# Nanobody mutations against a bacterial metanogen output domain-containing protein

Target, a metanogen output domain-containing protein from Bacteria: MIKLPPDIEIPDRPLDARYKGVLRGLLTRIKGLYDAIYKRYGDDGLDLIREVSSSYGRDIARRVRGDGDPLPIKDVGLYLVKVFNNMRSEGEVTEFTDKRVAIKVPLCPYPFDKVEICQAHTSMERALVQGLNPDLDYEIELSVPAGDPFCLHVLKKRM

Starting nanobody binder, numbered sequentially along its chain: EVQLVESGGGLVQAGGSLRLFCAASGFDFDDYYMAWLRQAPGKRREWVAYISPGGSANYADSVRDRFTISRDNAKNTVSLQMNSLKPEDTAIYFCAAALDVLETENGPIFDQIHWGQGTQVTVSS

In silico complex, binder last:
């Protein structure tokens, strides 16, 4: 904590409000960075975003699964919901079976407005899902940047 | 840097007892779930027990009533008391620290897990 001069105080905001404020600030800067990378480097910029995002998703999966058995699809789905909740996403699980998990997110916490950037960024979730269970596919079947009313994140068994 | 150092492993006769210890450093120990996992030869690593920051203990069915996990937040240590040991308890035992635990019908999912180097426990018949 930064010490202030005597008799000067900054009011403490509630922790939840501070968390939301910091998160929004970081996500706004991430969007700015992604937009600049894409503007300057085009498809090579998107490839960099995918590479970094995928590497991070694999790292998370290693720190969850390690050398253990692949997680069942429902457990992978529950873990992904936990990740979304940490980002303060709001939505609902609309399908939850041994074959398919679907997560509806009407308001994405990321302020991305370009489909290409959203797809590159969500390489993290794809790599995470496949790292937790190589027999699964992850896809976004509907997305707000593409003009849909909400995002629909889907886990299903790979054929 | 997170460091987890196990000790107390060894060779013991079936029916015997052994106490494992884990010394932790490099993180806020009081805020973490602590766990023991094990890996038998030719098998995948499996969870044995975990204990919440507040001291609530949970056990795999195979060790329930035989093993006791405990933590000492003043010393940043976690221990595993193993009683009534069986040959099938033979494994490398790993201390682990996790930021969170998500309980599922298939067992716990450990979030942001860190591992120790492991200590060998061998139970002879």
């Amino acid at each position: 904590m930064i010490k202030l001069p005597p008799d000067i105080e900054i009011p403490d905001r509630p922790l939840d409000a501070r968390y939301k404020g910091v998160l929004r600030g970081l996500l706004t800067r991430i969007k700015g960075l992604y937009d600049a990378i894409y503007k300057r480097y085009g498809d090579d910029g998107l490839d960099l975003i995918r590479e970094v995002s995928s590497s991070y998703g694999r790292d998370i999966a290693r720190r969850v699964r390690g050398d253990g058995d692949p997680l069942p699809i429902k457990d992978v789905g529950l873990y992904l919901v936990k990740v979304f909740n940490n980002m303060r996403s709001e939505g609902e699980v609309t399908e939850f079976t041994d074959k398919r998990v679907a997560i509806k997110v009407p308001l994405c916490p990321y302020p991305f407005d370009k489909v290409e950037i959203c797809q590159a960024h969500t390489s993290m979730e794809r790599a995470l899902v496949q790292g937790l269970n190589p027999d699964l596919d992850y896809e976004i079947e509907l997305s707000v940047p593409a003009g849909d009313p909400f995002c629909l994140h889907v886990l299903k068994k790979r054929m | 840097e997170v460091q987890l150092v196990e000790s107390g492993g060894g060779l013991v006769q079936a029916g015997g007892s052994l106490r494992l210890f884990c010394a932790a450093s490099g993180f806020d120990f009081d805020d973490y779930y602590m766990a023991w996992l094990r890996q038998a030869p030719g098998k995948r690593r499996e969870w044995v027990a975990y204990i919440s920051p507040g001291g609530s203990a949970n056990y795999a069915d195979s060790v329930r009533d035989r093993f006791t996990i405990s933590r000492d937040n003043a010393k940043n240590t976690v221990s595993l008391q193993m009683n009534s040991l069986k040959p099938e308890d033979t494994a490398i035992y790993f201390c682990a620290a996790a930021l969170d635990v998500l309980e599922t019908e298939n067992g716990p999912i450990f979030d942001q897990i860190h591992w120790g180097q492991g200590t060998q426990v061998t139970v002879s018949s």

All structures and effects described here were computed, and none was measured.

## CDR3 contacts with the target helices

The first design combined F110L and I113Y in the binder's CDR3 loop and was predicted to stabilize binding. Like the phenylalanine before it, L110 only grazed target R63 and V64. I113 had packed against target R63 and shared a backbone hydrogen bond with it, and Y113 also packed and hydrogen-bonded there, possibly offering the arginine a broader surface. Nearby, binder D111 gained a salt bridge to the same arginine. Neither mutation could be credited alone, and the pair became the working design.

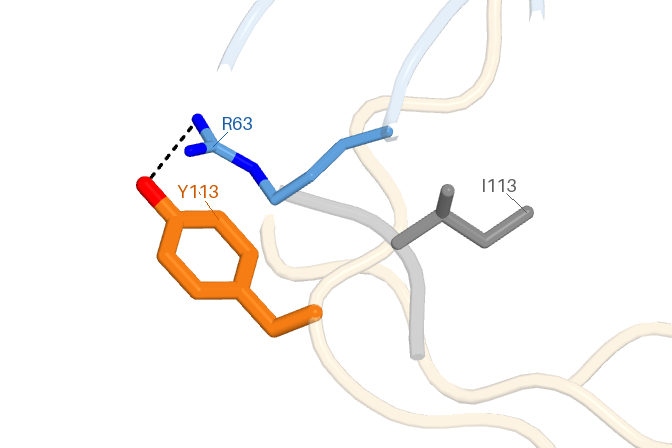
I113Y beside target R63, with the old binder laid onto the new pose (old side chain gray, new orange, target residues blue). In every panel, a dashed line is a polar contact in that particular model; the description keeps to bonds found in a majority of the models.

When N106R was set against the working design, the predicted advantage stayed with the working design. The asparagine had hydrogen-bonded to target D75, whereas the arginine lay against target P72 and formed no salt bridge. A short polar side chain seemed better placed to meet the aspartate.

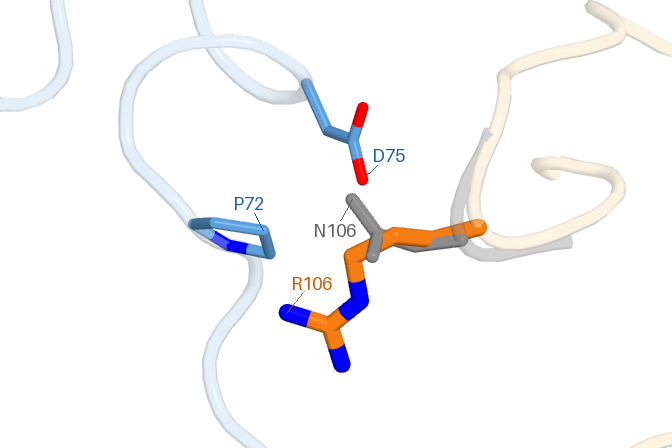
N106R with target P72 and D75.

The consequence of I109F with D111N was greatly weakened predicted binding. Binder I109 had rested against target V64, L71, D75 and Y79, while D111 had formed salt bridges with target R63 and K82. The variant could not be placed reliably on the target, leaving the cause unresolved, and it was dropped.

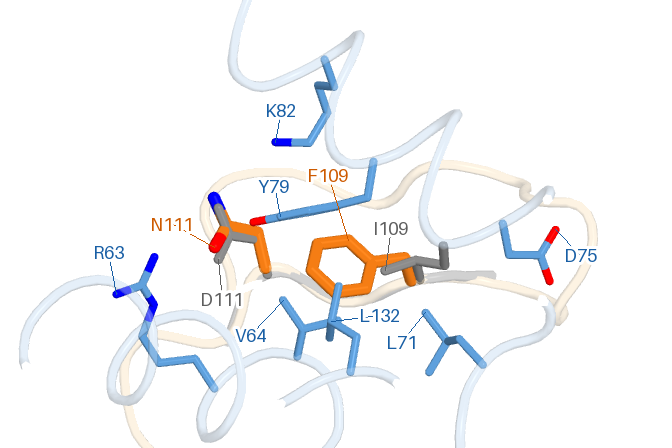
I109F and D111N laid onto the earlier design's pose, with target residues including R63, L71, Y79 and K82.

D100F, earlier in CDR3, amounted to a large predicted setback. The aspartate had packed against target K82 and paired with its charge, and no dependable pose emerged for the variant. Replacing that charge partner with a bulky hydrophobic ring was a plausible cause.

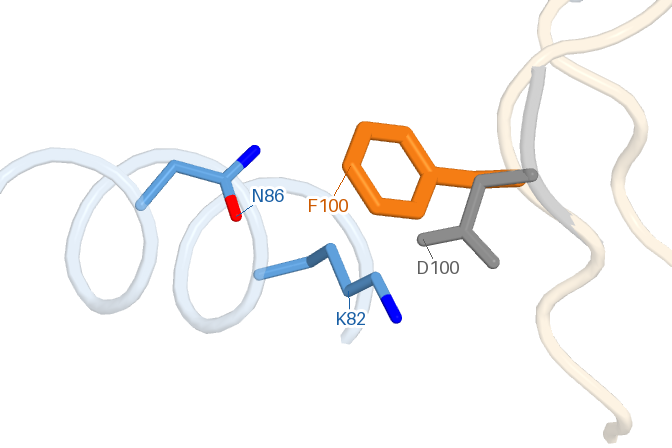
D100F with target K82 and N86.

With D111N and Q112Y in place, the variant was expected to outperform the working design, and both were carried forward. N111 exchanged the aspartate's salt bridges for hydrogen bonds to target R63 and Y79 and packing against R63 and V64. Q112 had hydrogen-bonded to the backbone of target R63, a residue Y112 only brushed. A negative charge at binder position 111 was evidently dispensable in this setting.

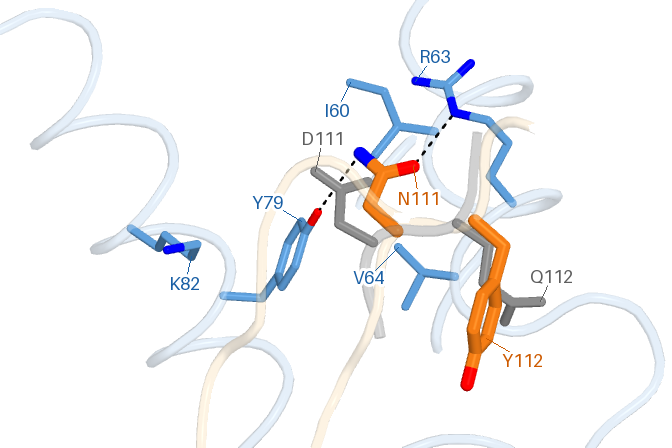
D111N and Q112Y with target I60, R63, V64, Y79 and K82.

For I109F alone, the computed verdict was neutral for binding, and isoleucine was retained. The ring kept the contact with target L71 but leaned on D75 instead of Y79, and binder N111 lost its hydrogen bond to target Y79. This design differed from the poorly performing I109F and D111N design only by Q112Y, so Y112 appeared to matter more than its sparse contacts suggested.

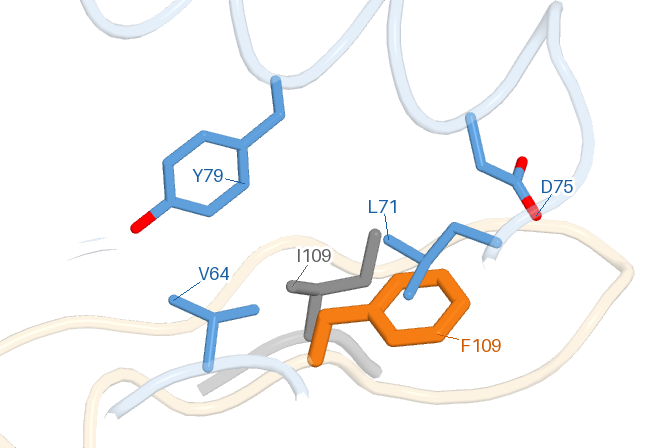
I109F with target V64, L71, D75 and Y79.

Comparing T104R plus L110F with the working design gave the latter a large predicted advantage. R104 added a salt bridge to the threonine's packing against target D75, and binder position 110 remained peripheral. However, binder N106, N111 and Y113 lost their hydrogen bonds to target D75, Y79 and R63, respectively. Either mutation may have shifted the loop at a cost the new charge pair could not repay.

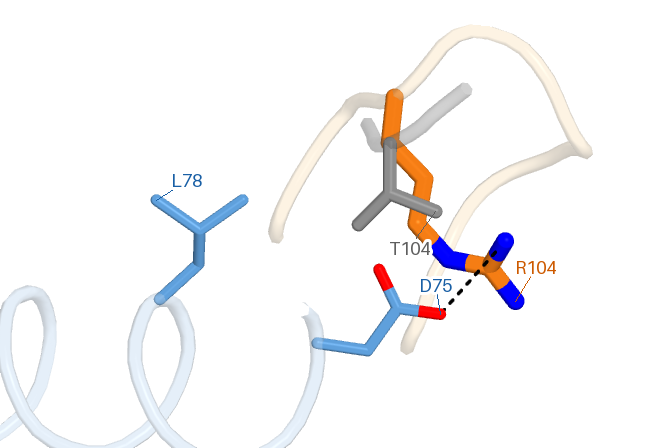
T104R with target D75 and L78.

Combining D100F and N106D sharply weakened modelled binding and left no trustworthy pose. D100 had lain against target K82, and N106 had packed and hydrogen-bonded with target D75. An aspartate at 106 might repel D75, but D100F had already been damaging alone and could account for the result.

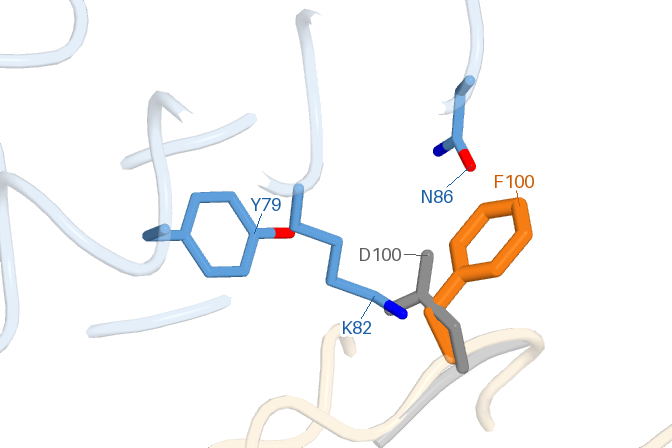
D100F laid onto the earlier design's pose, with target Y79, K82 and N86.

## The flanks of CDR3 and target R63

L110Y proved a major setback in the predictions. The leucine had made only glancing contact with target R63 and V64, and the variant had no reliable placement. The contacts did not explain so large an effect, although an aromatic ring here may disturb the loop's shape.

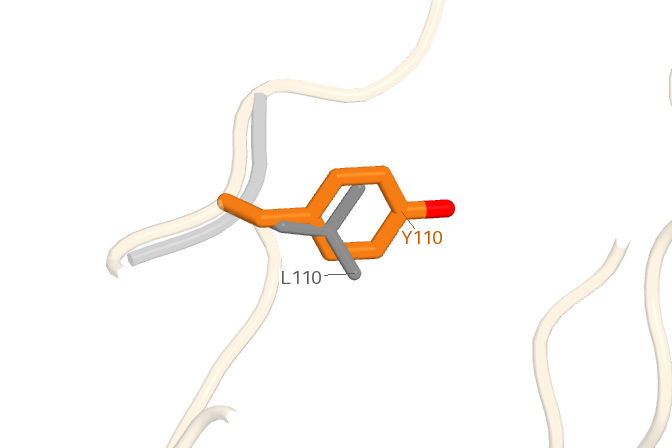
L110Y, with no target residue close enough to be drawn.

Introducing Y113D left the working design as by far the better predicted binder. The tyrosine's hydrogen bond and packing with target R63 dwindled to a marginal contact, and binder N111 also stopped packing there. A complementary charge apparently could not replace the large ring.

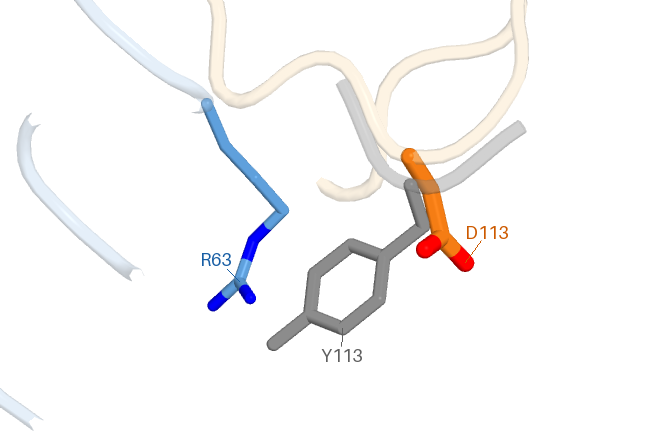
Y113D with target R63.

L99D, near the start of CDR3, was computed to stabilize binding and joined the working design. Neither residue made steady contact with the target, and binder N111 lost its hydrogen bond to target Y79, so the contacts did not explain the gain. An indirect effect on loop shape or charge was possible.

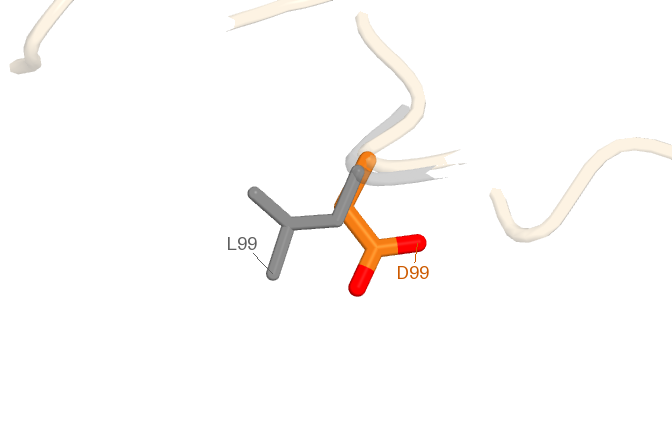
L99D, with no target residue within drawing range.

Between Y112L and the working design, predicted binding favored the working design. Where the tyrosine had skimmed target R63, L112 formed a backbone-to-backbone hydrogen bond with it, and binder framework residue R44 gained a hydrogen bond to the backbone of target G68. These additions did not account for the decline, which may reflect a role for the tyrosine in supporting the loop.

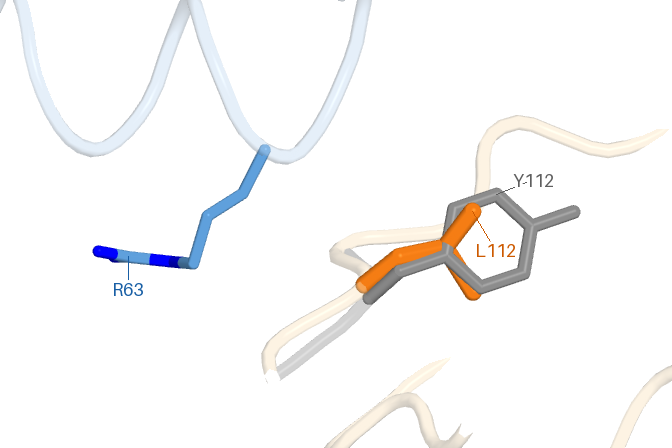
Y112L with target R63.

N106S with Y113D resulted in much weaker predicted binding. S106 preserved the hydrogen bond to target D75, and D113 this time formed a salt bridge with target R63. The tyrosine's packing was gone, however, and binder N111 lost its hydrogen bond to target R63 and its contact with V64. Because Y113D alone had been similarly costly, the serine's effect remained unknown.

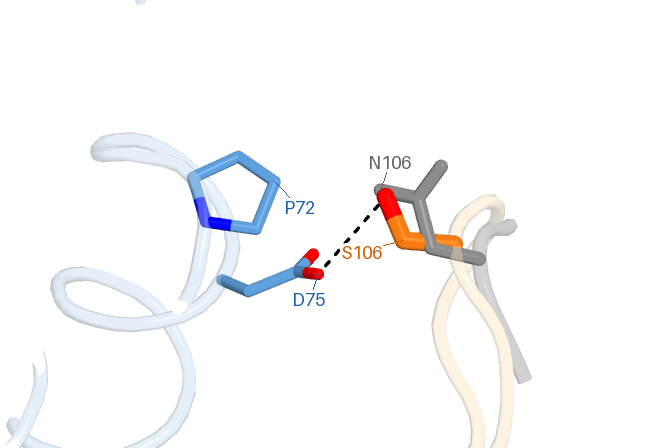
N106S with target P72 and D75.

## The middle of CDR3 and target D75

P108V with I109Y was a predicted improvement, and both entered the working design. Binder position 108 had no steady target contact before or after. I109 had packed against target L71 and Y79, whereas Y109 packed against L71 and D75 and hydrogen-bonded to D75. Binder N106 also settled against target P72 and D75. Since phenylalanine at 109 had been neutral, the hydroxyl may have helped, but its effect was not separated from that of P108V.

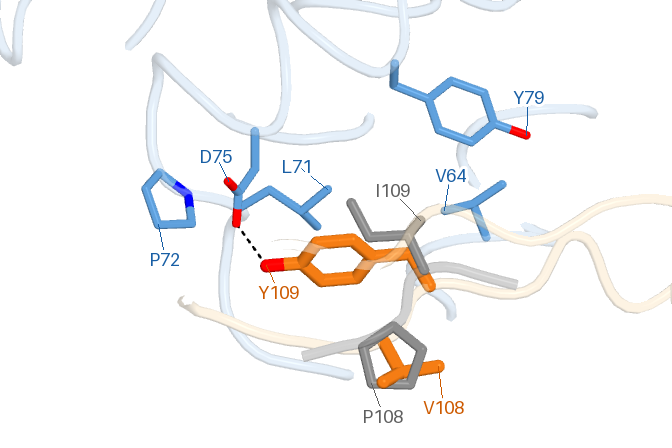
I109Y and P108V with target V64, L71, P72, D75 and Y79.

With T104N and N106R introduced, the working design was expected to remain the better binder. N104 kept a hydrogen bond to target D75 but lost the threonine's packing. R106 replaced the asparagine's hydrogen bond to target D75 with a salt bridge, yet also lay against positively charged target K74. Repulsion and lost packing may have outweighed the new attraction.

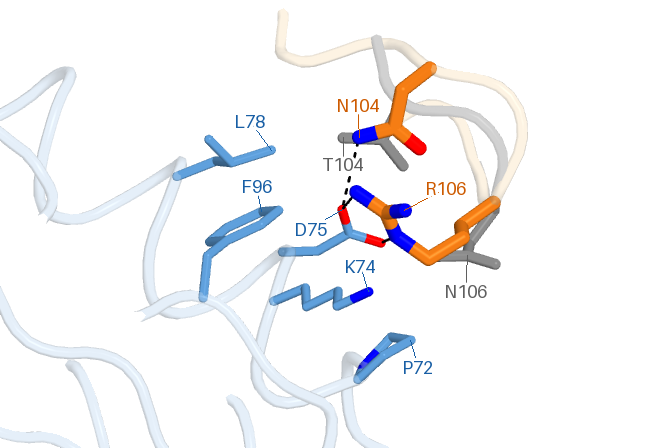
N106R and T104N with target residues including P72, K74 and D75.

For T104N with N106W, the computed verdict was strongly destabilizing for binding. N104 again hydrogen-bonded to target D75 without packing, while W106 touched D75 but lost the asparagine's hydrogen bond and its contact with target P72. As T104N was shared with the preceding design, tryptophan appeared to suit this polar site even less than arginine.

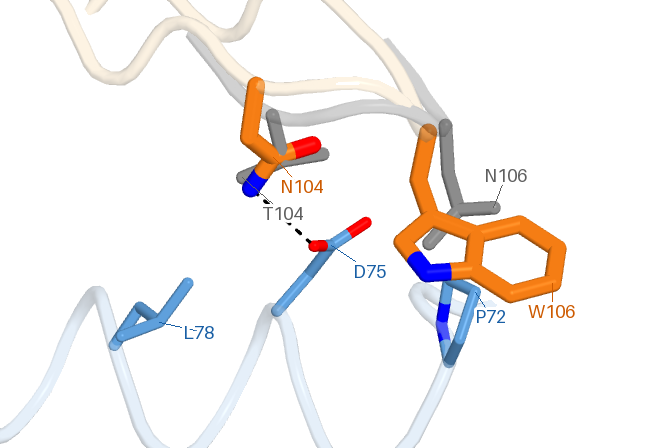
N106W and T104N with target P72, D75 and L78.

## The tyrosine pair beside target R63

Y112F with Y113A added up to a predicted setback. F112 remained at the fringe of target R63, while A113 gave up the tyrosine's hydrogen bond and packing there. Binder N111 regained its hydrogen bond to target Y79. The decline was consistent with earlier losses of Y113, although Y112F could have contributed.

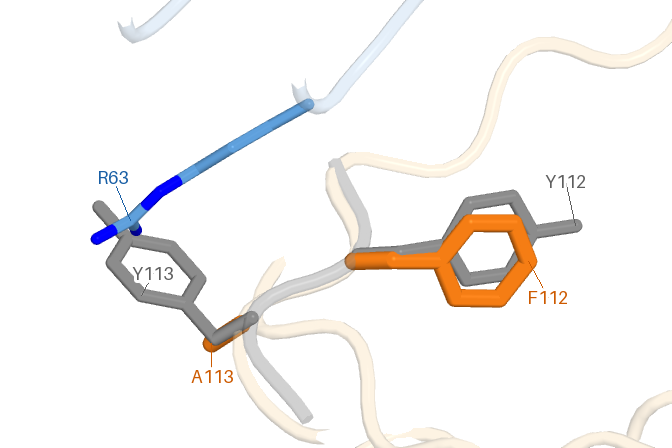
Y113A and Y112F with target R63.

Y112M, weighed against the working design, was at a predicted disadvantage and was not kept. Like leucine, methionine replaced the tyrosine's faint contact with a backbone-to-backbone hydrogen bond to target R63. The contacts again left the preference for tyrosine unexplained.

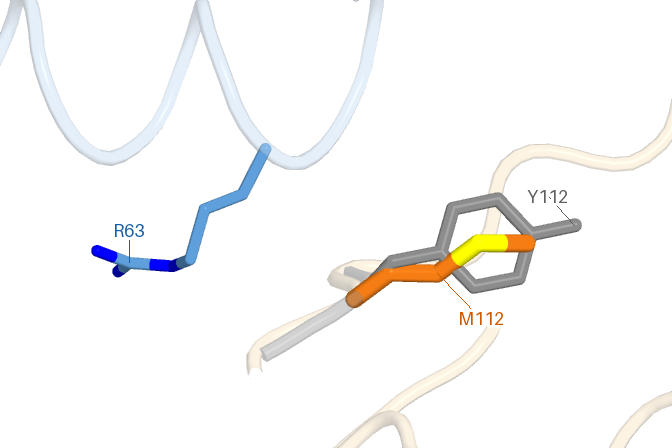
Y112M with target R63.

## The complete interface

The best design carried L99D, P108V, I109Y, F110L, D111N, Q112Y and I113Y. It was predicted to bind far better than the starting nanobody, and its interface was modelled with confidence.

Final sequence: EVQLVESGGGLVQAGGSLRLFCAASGFDFDDYYMAWLRQAPGKRREWVAYISPGGSANYADSVRDRFTISRDNAKNTVSLQMNSLKPEDTAIYFCAAADDVLETENGVYLNYYHWGQGTQVTVSS

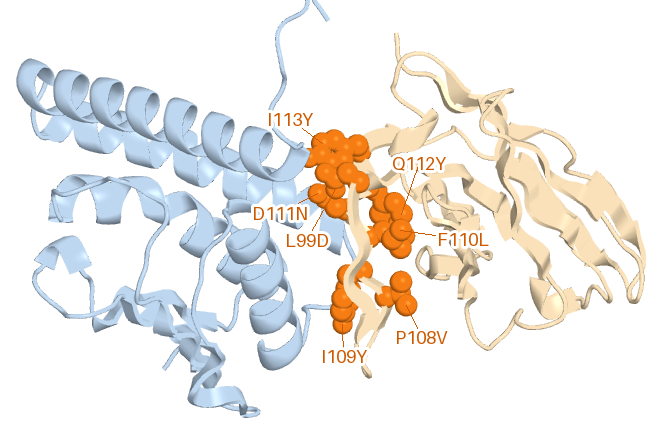
The whole final complex, with the target pale blue, the binder pale orange and side chains that differ from the start as orange spheres.

The predictions favored a binder that combined packing with polar bonds around target R63, D75 and K82. Target R63 was best served by a large polar aromatic at binder position 113 and a neutral amide at 111, the latter accompanied by Y112. Around target D75, the preferred binder residues were the small hydrogen-bonding T104 and N106, together with Y109, which also covered target L71. Target K82 paired with the binder's acidic D100, while hydrophobic L102 lay across target L78, Y79 and K82. In the framework, binder R44 engaged the target loop from D67 to D69, although neither it nor L102 was varied.

The predictions disfavored phenylalanine at binder position 100, bulky residues at 106, tyrosine at 110 and replacement of the tyrosines at 112 or 113. New salt bridges from 104, 106 or 113 came in designs that lost other contacts and fared worse, so charge matching alone was a poor guide. Positions with little or no target contact also mattered, with aspartate favored at 99, leucine at 110 and tyrosine at 112.